Design review of a minibinder against an integral membrane protein from uncultured Candidatus Thioglobus sp.

Target sequence, which may be one domain of the full protein: MGFAFLQERRAINAGTELAVSRGHQVDKIEVKPGFGNLLLWKSIYEFDGKFYVDGIRAGMSVNIYPGTSIAKLNPADDFPWLDANTQQAKDIVRFTKFAKGFVALHPDNPNIVIDMRYSLVPNQIQPMWMIEVDQTKNKTEHIKYSHKRKNTESNYALFWRMLKGDR

Starting binder, 87 residues: MSSKDQKLYLKFLKKIGLSDLEVSLGLRMTIKDLKEMGFSDEEIIEEYRGLFKVIIKETGNENEEENKAFLKVAMKVVRKILKELNQ

A model of the two together, with the target as the first chain:
């Protein structure tokens, strides 16, 4: 418990320093531990309407695996057809709250909203849990929740290379 | 769980630079998140089995008793955590 807090703090500090080195003022930052360990962390922060994801290995020394960025969800721009009084609009608000605001459109499907905080490979956008918005649904119908079923062996191998500290 | 299996498991973890505490806490934190995302117990078990098998393969450890113990004990920890979260 105390060790987990220490590792989380180390990951937050490294992610914040990385953002500062990029000239970014960090509005929000979150870190999530990688599957089954407290060494490899996913870092996500918000700056200027975008999320930035990176991998951070908090070992004896800190290793950084720079990642990528994606635009923050803007429901007015991203779902202009969706009335705020519909159940789906309310579901998006609830999903956004559970994700602590870290939501974006799926890079390959404009009807899917993803929680940006989770991926097996920490420096990538690999949607794991998401909601699907459907223009054909009526005012009282809900979004559809879903999650990624299975990672690939190549993604497991990449995760492992990062966990053991390979560059 | 046998004393021999646990000893071999810890030896494997030491070879890959992980402690028992790191792994057990990390598993608990991440399995809890997967349950919250709506993954079933079976899906979580299969994700970790796949990950642990790739770790064994990529580590290249030639001691097959250690490899088998790592998979066996790690999967037992995953199942124990799932059982506790379902209570």
């Amino acid at each position: 418990m105390g060790f987990a807090f220490l590792q989380e703090r180390r990951a937050i500090n490294a992610g914040t320093e990385l953002a500062v080195s990029r000239g970014h003022q960090v509005d929000k930052i979150e870190v999530k531990p990688g599957f089954g360990n407290l060494l490899l962390w996913k870092s996500i922060y918000e700056f200027d309407g975008k999320f930035y994801v990176d991998g951070i290995r908090a070992g004896m020394s800190v290793n950084i695996y720079p990642g990528t960025s994606i635009a923050k969800l803007n429901p007015a721009d991203d779902f202009p057809w969706l009335d705020a009084n519909t159940q789906q609009a309310k579901d998006i608000v609830r999903f956004t709250k559970f994700a602590k605001g870290f939501v974006a459109l799926h890079p390959d499907n404009p009807n899917i909203v993803i929680d940006m905080r989770y991926s097996l490979v920490p420096n990538q956008i690999q949607p794991m849990w998401m909601i699907e918005v459907d223009q054909t649904k009526n005012k009282t119908e809900h979004i559809k929740y879903s999650h990624k079923r299975k990672n690939t062996e190549s993604n497991y191998a990449l995760f492992w290379r990062m966990l053991k500290g390979d560059r | 769980m046998s004393s021999k299996d646990q000893k071999l498991y810890l030896k494997f973890l030491k070879k890959i630079g992980l402690s028992d505490l790191e792994v057990s806490l990390g598993l608990r934190m991440t399995i809890k998140d997967l349950k919250e995302m709506g993954f079933s117990d079976e899906e979580i078990i299969e994700e970790y089995r796949g990950l642990f098998k790739v770790i064994i393969k990529e580590t290249g450890n030639e001691n097959e008793e250690e490899n088998k113990a790592f998979l066996k004990v790690a999967m037992k920890v995953v199942r124990k955590i799932l059982k506790e979260l379902n209570q």

The site on the target combined several loops with a helix bearing Tyr156, Phe159 and Trp160. The binder's second helix lay along the target stretch from Pro33 to Leu38 and reached Phe3 at one end and Tyr118 and Trp129 at the other. The following binder loop and third helix met target Met128 and the segment from His147 to Asn151, then ran along the target's aromatic helix. The structures and binding outcomes described here were all computed, and none was measured.

Each trial altered the parent, meaning the best design up to that point, and its changes were carried forward only if the variant was predicted to do better.

The first trial swapped in F39E and E43L, which was predicted to leave a far weaker binder. In the parent, loop residue Phe39 rested against target Met128, His147 and Lys148, while Glu43 in the third helix lay against the same histidine and hydrogen-bonded to it. The variant could not be placed reliably on the target. Putting a charge in place of the ring and removing the hydrogen-bonding group could each have done harm, and the trial did not separate the two.

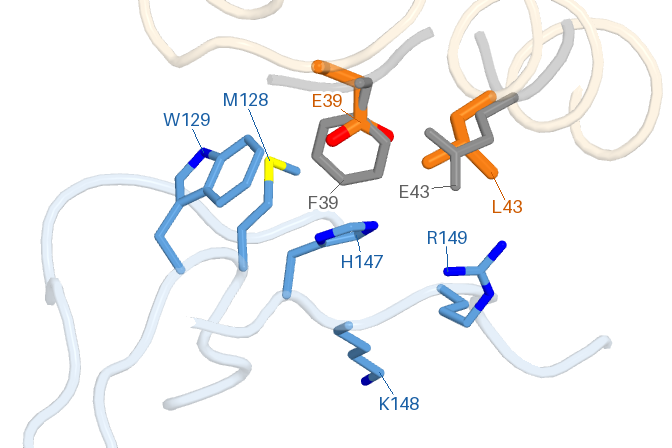
F39E and E43L are shown near target Met128, His147 and Lys148, with old side chains in gray, new ones in orange and target residues in blue. In every panel, a dashed line is a polar contact in that particular model; some don't hold up in repeat predictions, and the text doesn't count them.

One would expect the L51K variant of the second trial to bind far more weakly than the parent. Binder Leu51, in the third helix, sat against the rings of target Tyr156 and Phe159, and with lysine there no dependable binding arrangement emerged. A charged amine is costly to bury, which probably made it a poor match for this aromatic patch.

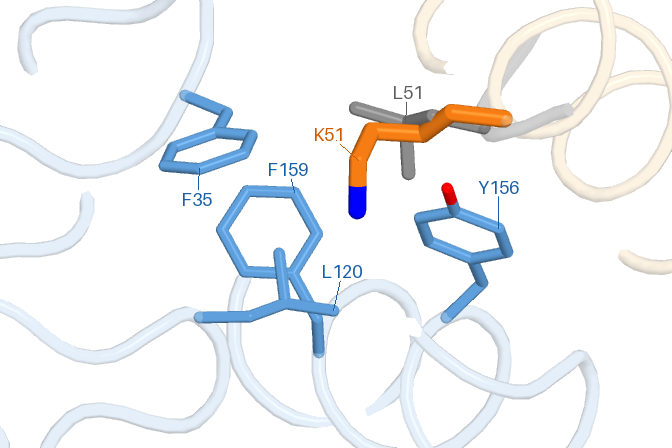
L51K is laid onto the parent's pose beside target Phe35, Leu120, Tyr156 and Phe159.

In the third trial, the T30S variant's computed affinity was far lower than the parent's. Thr30, in the binder's second helix, touched target Pro33 and Phe35 and hydrogen-bonded to the backbone of Gly36. Serine retains a hydroxyl, yet the variant's position on the target became uncertain. This suggested that threonine's methyl group mattered, either by filling space against the target or by holding the hydroxyl in a useful orientation.

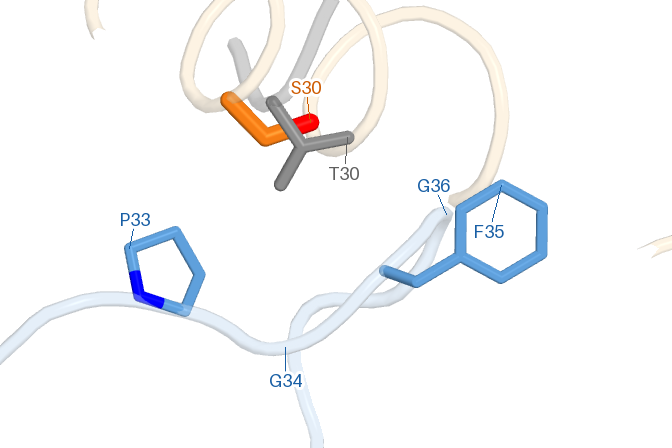
T30S is shown with target Pro33, Gly34, Phe35 and Gly36.

The fourth trial, F39W, was a predicted regression from the parent. Tryptophan in this binder loop met the same target residues as phenylalanine had, Met128, His147 and Lys148, and binder Asp33 even gained a salt bridge to target Lys32. The contacts therefore did not explain the loss, although the larger ring may have fitted the space less comfortably.

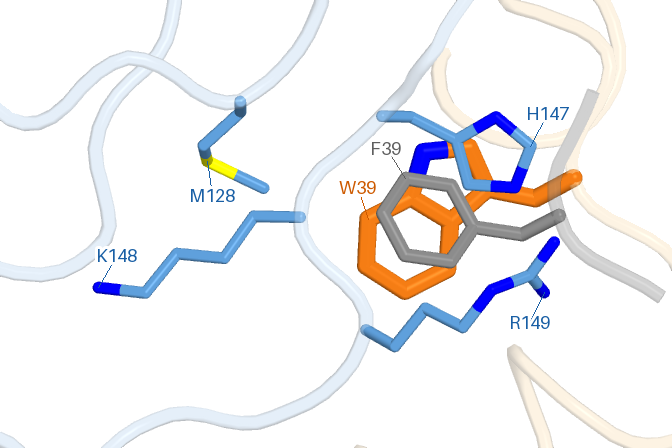
F39W is shown beside target Met128, His147, Lys148 and Arg149.

Swapping in Y48N for the fifth trial was predicted to weaken binding. Tyr48, in the binder's third helix, leaned on target Phe35, whereas the shorter, polar asparagine made no lasting contact with the target. Binder Thr30 also lost its contact with target Pro33 and its hydrogen bond to Gly36, and binder Val54 came away from target Glu153. A ring at position 48 thus appeared to help seat other parts of the interface as well as cover Phe35.

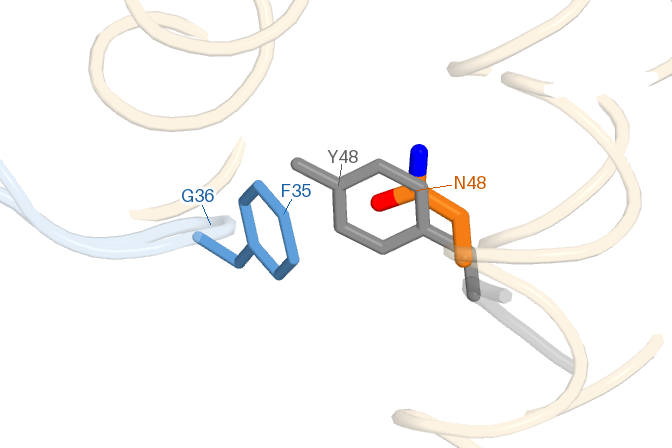
Y48N is shown next to target Phe35 and Gly36.

The E47S variant of the sixth trial would be expected to bind much more weakly than the parent. From the binder's third helix, Glu47 lay against target Lys150 and hydrogen-bonded to the backbone of Lys150 and Asn151 and to the side chains of Asn151 and Tyr156. Its own backbone also bonded to that tyrosine. The variant had no well-defined placement, probably because serine is too short to span this network and cannot accept hydrogen bonds as a carboxylate does.

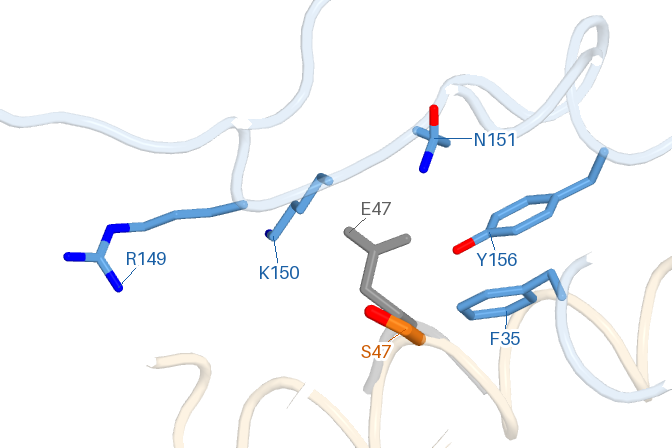
E47S is shown with target residues including Lys150, Asn151 and Tyr156.

With L18I, in the seventh trial, modelled affinity fell far below the parent's. Leu18 lay in the loop before the binder's second helix and only grazed target Leu39, yet the isoleucine variant could not be positioned with any certainty. So slight a contact did not account for the result. Branching closer to the backbone may have disturbed the shape of the loop.

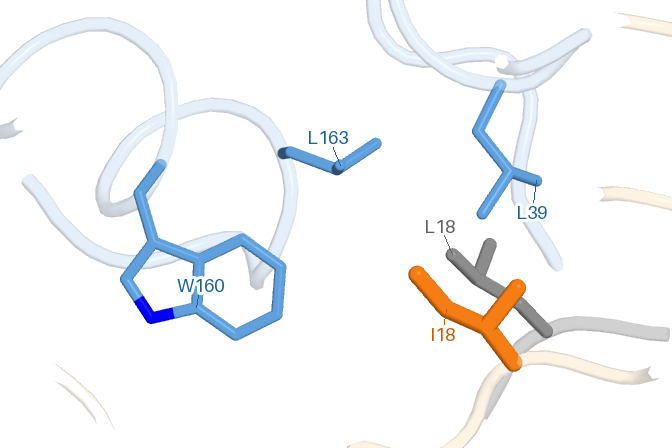
L18I is shown near target Leu39, Trp160 and Leu163.

The eighth trial, G17A with E47L, was computed to be a large step back from the parent. Binder Gly17, a loop residue, had no regular partner on the target, while leucine at position 47 could make none of the glutamate's side-chain hydrogen bonds to target Lys150, Asn151 and Tyr156. No trustworthy complex emerged. The result agreed with E47S, though replacing a flexible loop glycine may have carried its own cost.

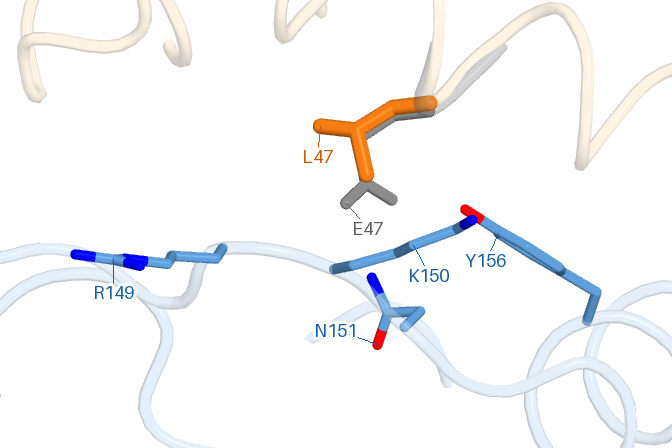
E47L is laid onto the parent's pose beside target Arg149, Lys150, Asn151 and Tyr156.

Introducing E47G and L51P in the ninth trial left what was predicted to be a much weaker binder. The changes removed both the carboxylate that bonded around target Asn151 and the leucine that met target Tyr156 and Phe159, and the variant found no clear seat. Glycine and proline also tend to destabilize helices, so the binder's third helix itself may have suffered.

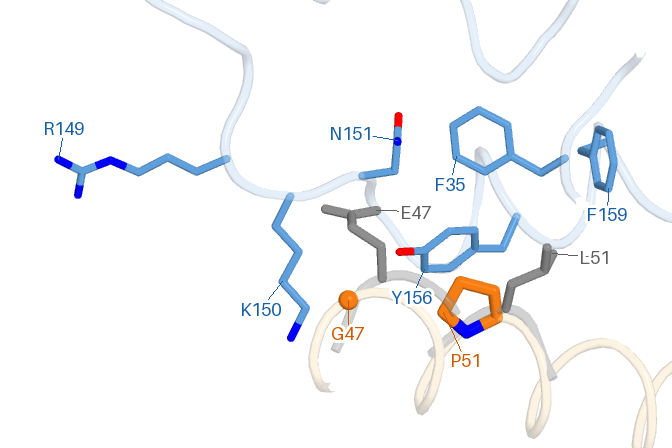
E47G and L51P are laid onto the parent's pose near target Lys150, Asn151, Tyr156 and Phe159.

One would expect the tenth trial's variant, G26A with L51Y, to bind far less tightly than the parent. Gly26, in the binder's second helix, brushed target Gly36, Asn37 and Leu38, where even an added methyl might crowd the loop. Tyrosine at binder position 51 brought more bulk and a hydroxyl to the place leucine had occupied against target Tyr156 and Phe159. The variant's placement was too uncertain to show new contacts, and neither change could be blamed alone.

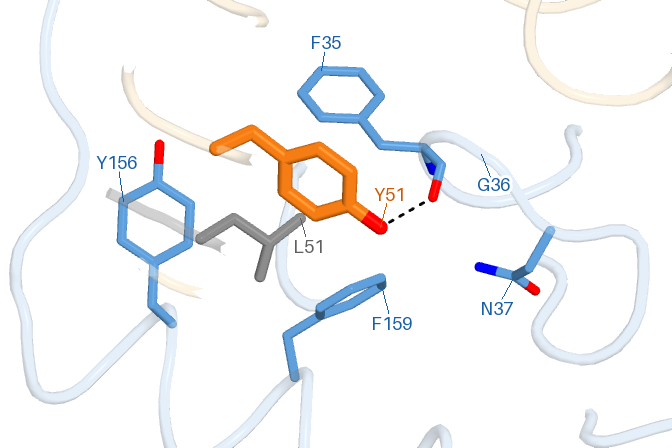
L51Y is shown with target Phe35, Gly36, Asn37, Tyr156 and Phe159.

In the eleventh trial, the E22M variant's predicted affinity was higher than the parent's. Glu22, in the binder's second helix, had rested on target Phe3. Methionine kept that contact and also reached target Leu38, and farther along the helix binder Leu34 came against target Phe35. A flexible, nonpolar side chain probably suited the phenylalanine and leucine better than a carboxylate had. E22M was carried forward into the new parent.

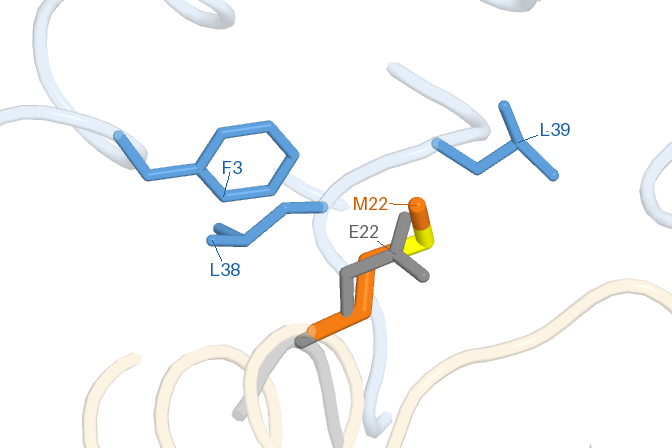
E22M is shown beside target Phe3, Leu38 and Leu39.

The twelfth trial, L18I with E43K, was a large predicted regression from that parent. Binder residue 18 exchanged glancing contacts with target Leu39 and Leu163 for packing against Trp160. Binder Lys43 gave up the glutamate's hydrogen bond to target His147, instead touching Met128 and bonding to the backbone of Lys148 and Arg149. Elsewhere, binder Leu51 gained target Phe35, but binder Phe39 lost target Lys148, and binder Glu47 lost its packing against target Lys150 and its bond to the Asn151 backbone. The new contacts apparently did not repay the lost ones. Since L18I had already fared badly alone, the effect of E43K remained unclear.

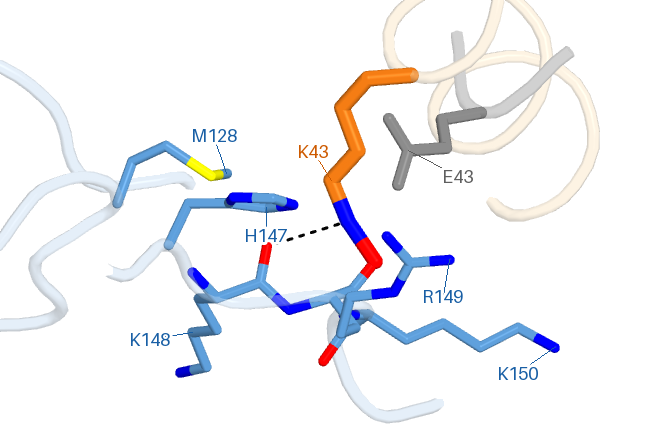
E43K is shown with target Met128 and the stretch from His147 to Lys150.

Swapping in E36I and V54L for the thirteenth trial was predicted to weaken binding greatly. Glu36, in the binder's second helix, only skimmed target Phe98 and Trp129, while Val54 in the third fitted against target Glu153, Tyr156 and Ala157. The variant yielded no reliable bound structure. Leucine may have been too long for the place where the helices met, but the change at position 36 could also have contributed.

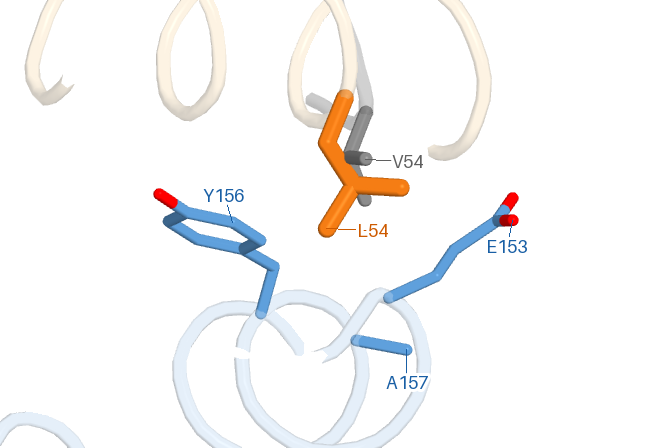
V54L is shown against target Glu153, Tyr156 and Ala157.

The fourteenth trial's variant, M37I with Y48F, would be expected to bind more tightly than the parent. In the binder's second helix, Ile37 kept methionine's contacts with target Tyr118 and Trp129. Binder Phe48 stayed on target Phe35 but gave up the hydrogen bond that tyrosine made in this parent to the backbone of target Gly36. Binder Thr30 gained a bond to the backbone of target Gly34 and lost contact with Pro33. Either change might have refined the fit, and neither was tested alone. Read alongside Y48N, the result suggested that the ring at position 48 mattered more than its hydroxyl. Both changes joined E22M in the parent.

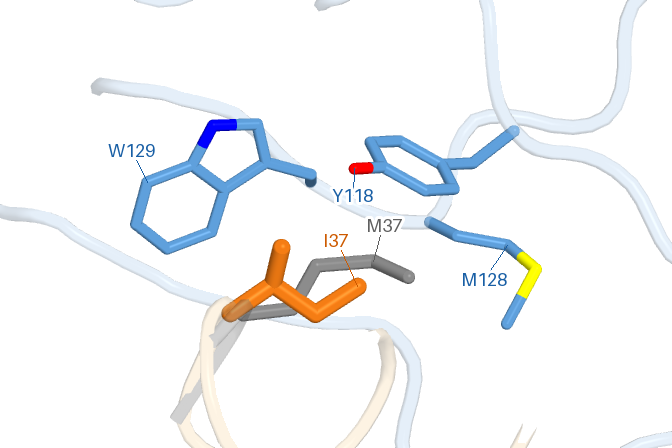
M37I is shown beside target Tyr118, Met128 and Trp129.

With E47Y and L51W, in the fifteenth trial, computed affinity was much lower than the parent's. Large rings replaced both the binder glutamate that bonded to target Asn151 and Tyr156 and the leucine that lay against target Tyr156 and Phe159, and no convincing placement resulted. Lost hydrogen bonds and crowding were both plausible causes. An aromatic patch on a target does not necessarily have room for more aromatic bulk.

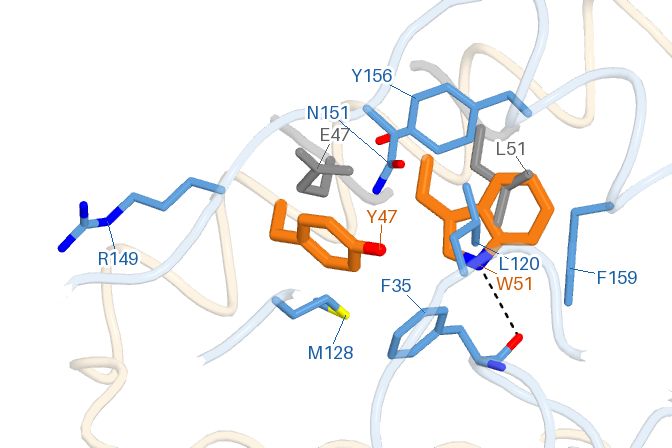
E47Y and L51W are shown among target residues including Phe35, Asn151, Tyr156 and Phe159.

The sixteenth trial, V78I, was a predicted improvement on the parent. Neither valine nor isoleucine at this position in the binder's fourth helix made sustained contact with the target, so the interface offered no explanation. The slightly larger side chain may have improved packing within the binder. V78I was carried forward.

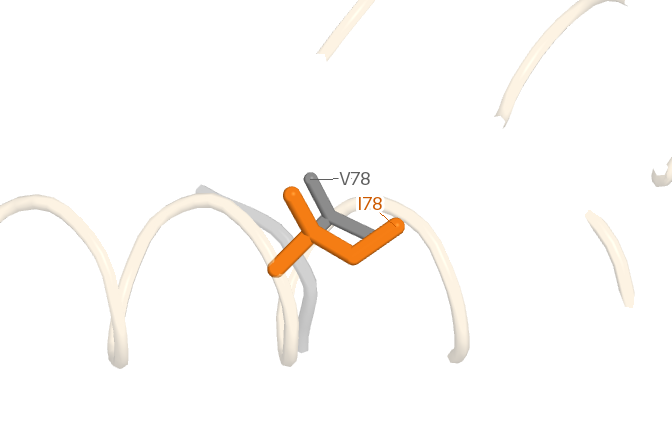
V78I is shown with no target residue close enough to be drawn.

Swapping in S19T for the seventeenth trial was predicted to leave about as good a binder as the parent. This binder loop position had no consistent target contact as either serine or threonine, which was in keeping with an added methyl making little difference. The parent kept Ser19.

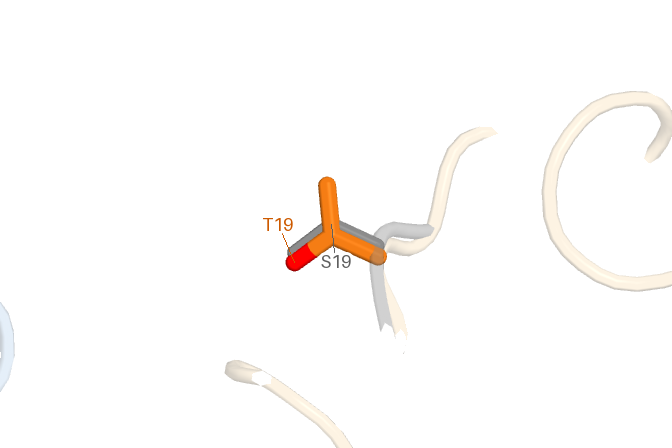
S19T is shown with no target residue near enough to appear.

The best design overall was that of the sixteenth trial, carrying E22M, M37I, Y48F and V78I. It was predicted to bind far better than the starting design, and its interface was modelled with confidence.

Final binder: MSSKDQKLYLKFLKKIGLSDLMVSLGLRMTIKDLKEIGFSDEEIIEEFRGLFKVIIKETGNENEEENKAFLKVAMKVIRKILKELNQ

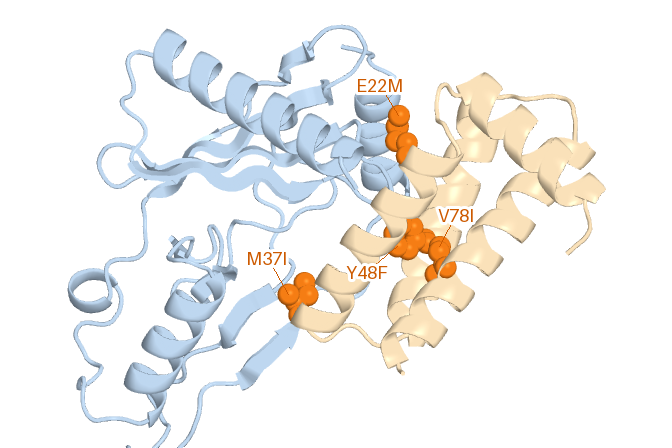
The whole final complex is shown with the target in pale blue, the binder in pale orange and the side chains that differ from the start as orange spheres.

Taken together, the predictions favored a binder that pairs hydrogen bonds to the target's loops with closely sized nonpolar side chains on its aromatic residues. Single changes pointed most strongly to binder Thr30 for target Phe35 and the neighboring backbone, binder Glu47 for target Lys150, Asn151 and Tyr156, and binder Leu51 for target Tyr156 and Phe159. Around these, the predictions favored phenylalanine at binder position 39 against target Met128 and His147, a ring at 48 against target Phe35, and methionine at 22 against target Phe3, Leu38 and Leu39. Binder Ile37, Glu43 and Val54 belonged to the best interface, but those positions were only varied alongside others. Away from the target, isoleucine was preferred to valine at 78.

The predictions argued against serine at binder positions 30 and 47, lysine at 51, tryptophan at 39, asparagine at 48 and isoleucine at 18. Every variant that replaced binder Glu47 or Leu51, alone or in combination, was predicted to bind far more weakly, so the evidence favored leaving both in place.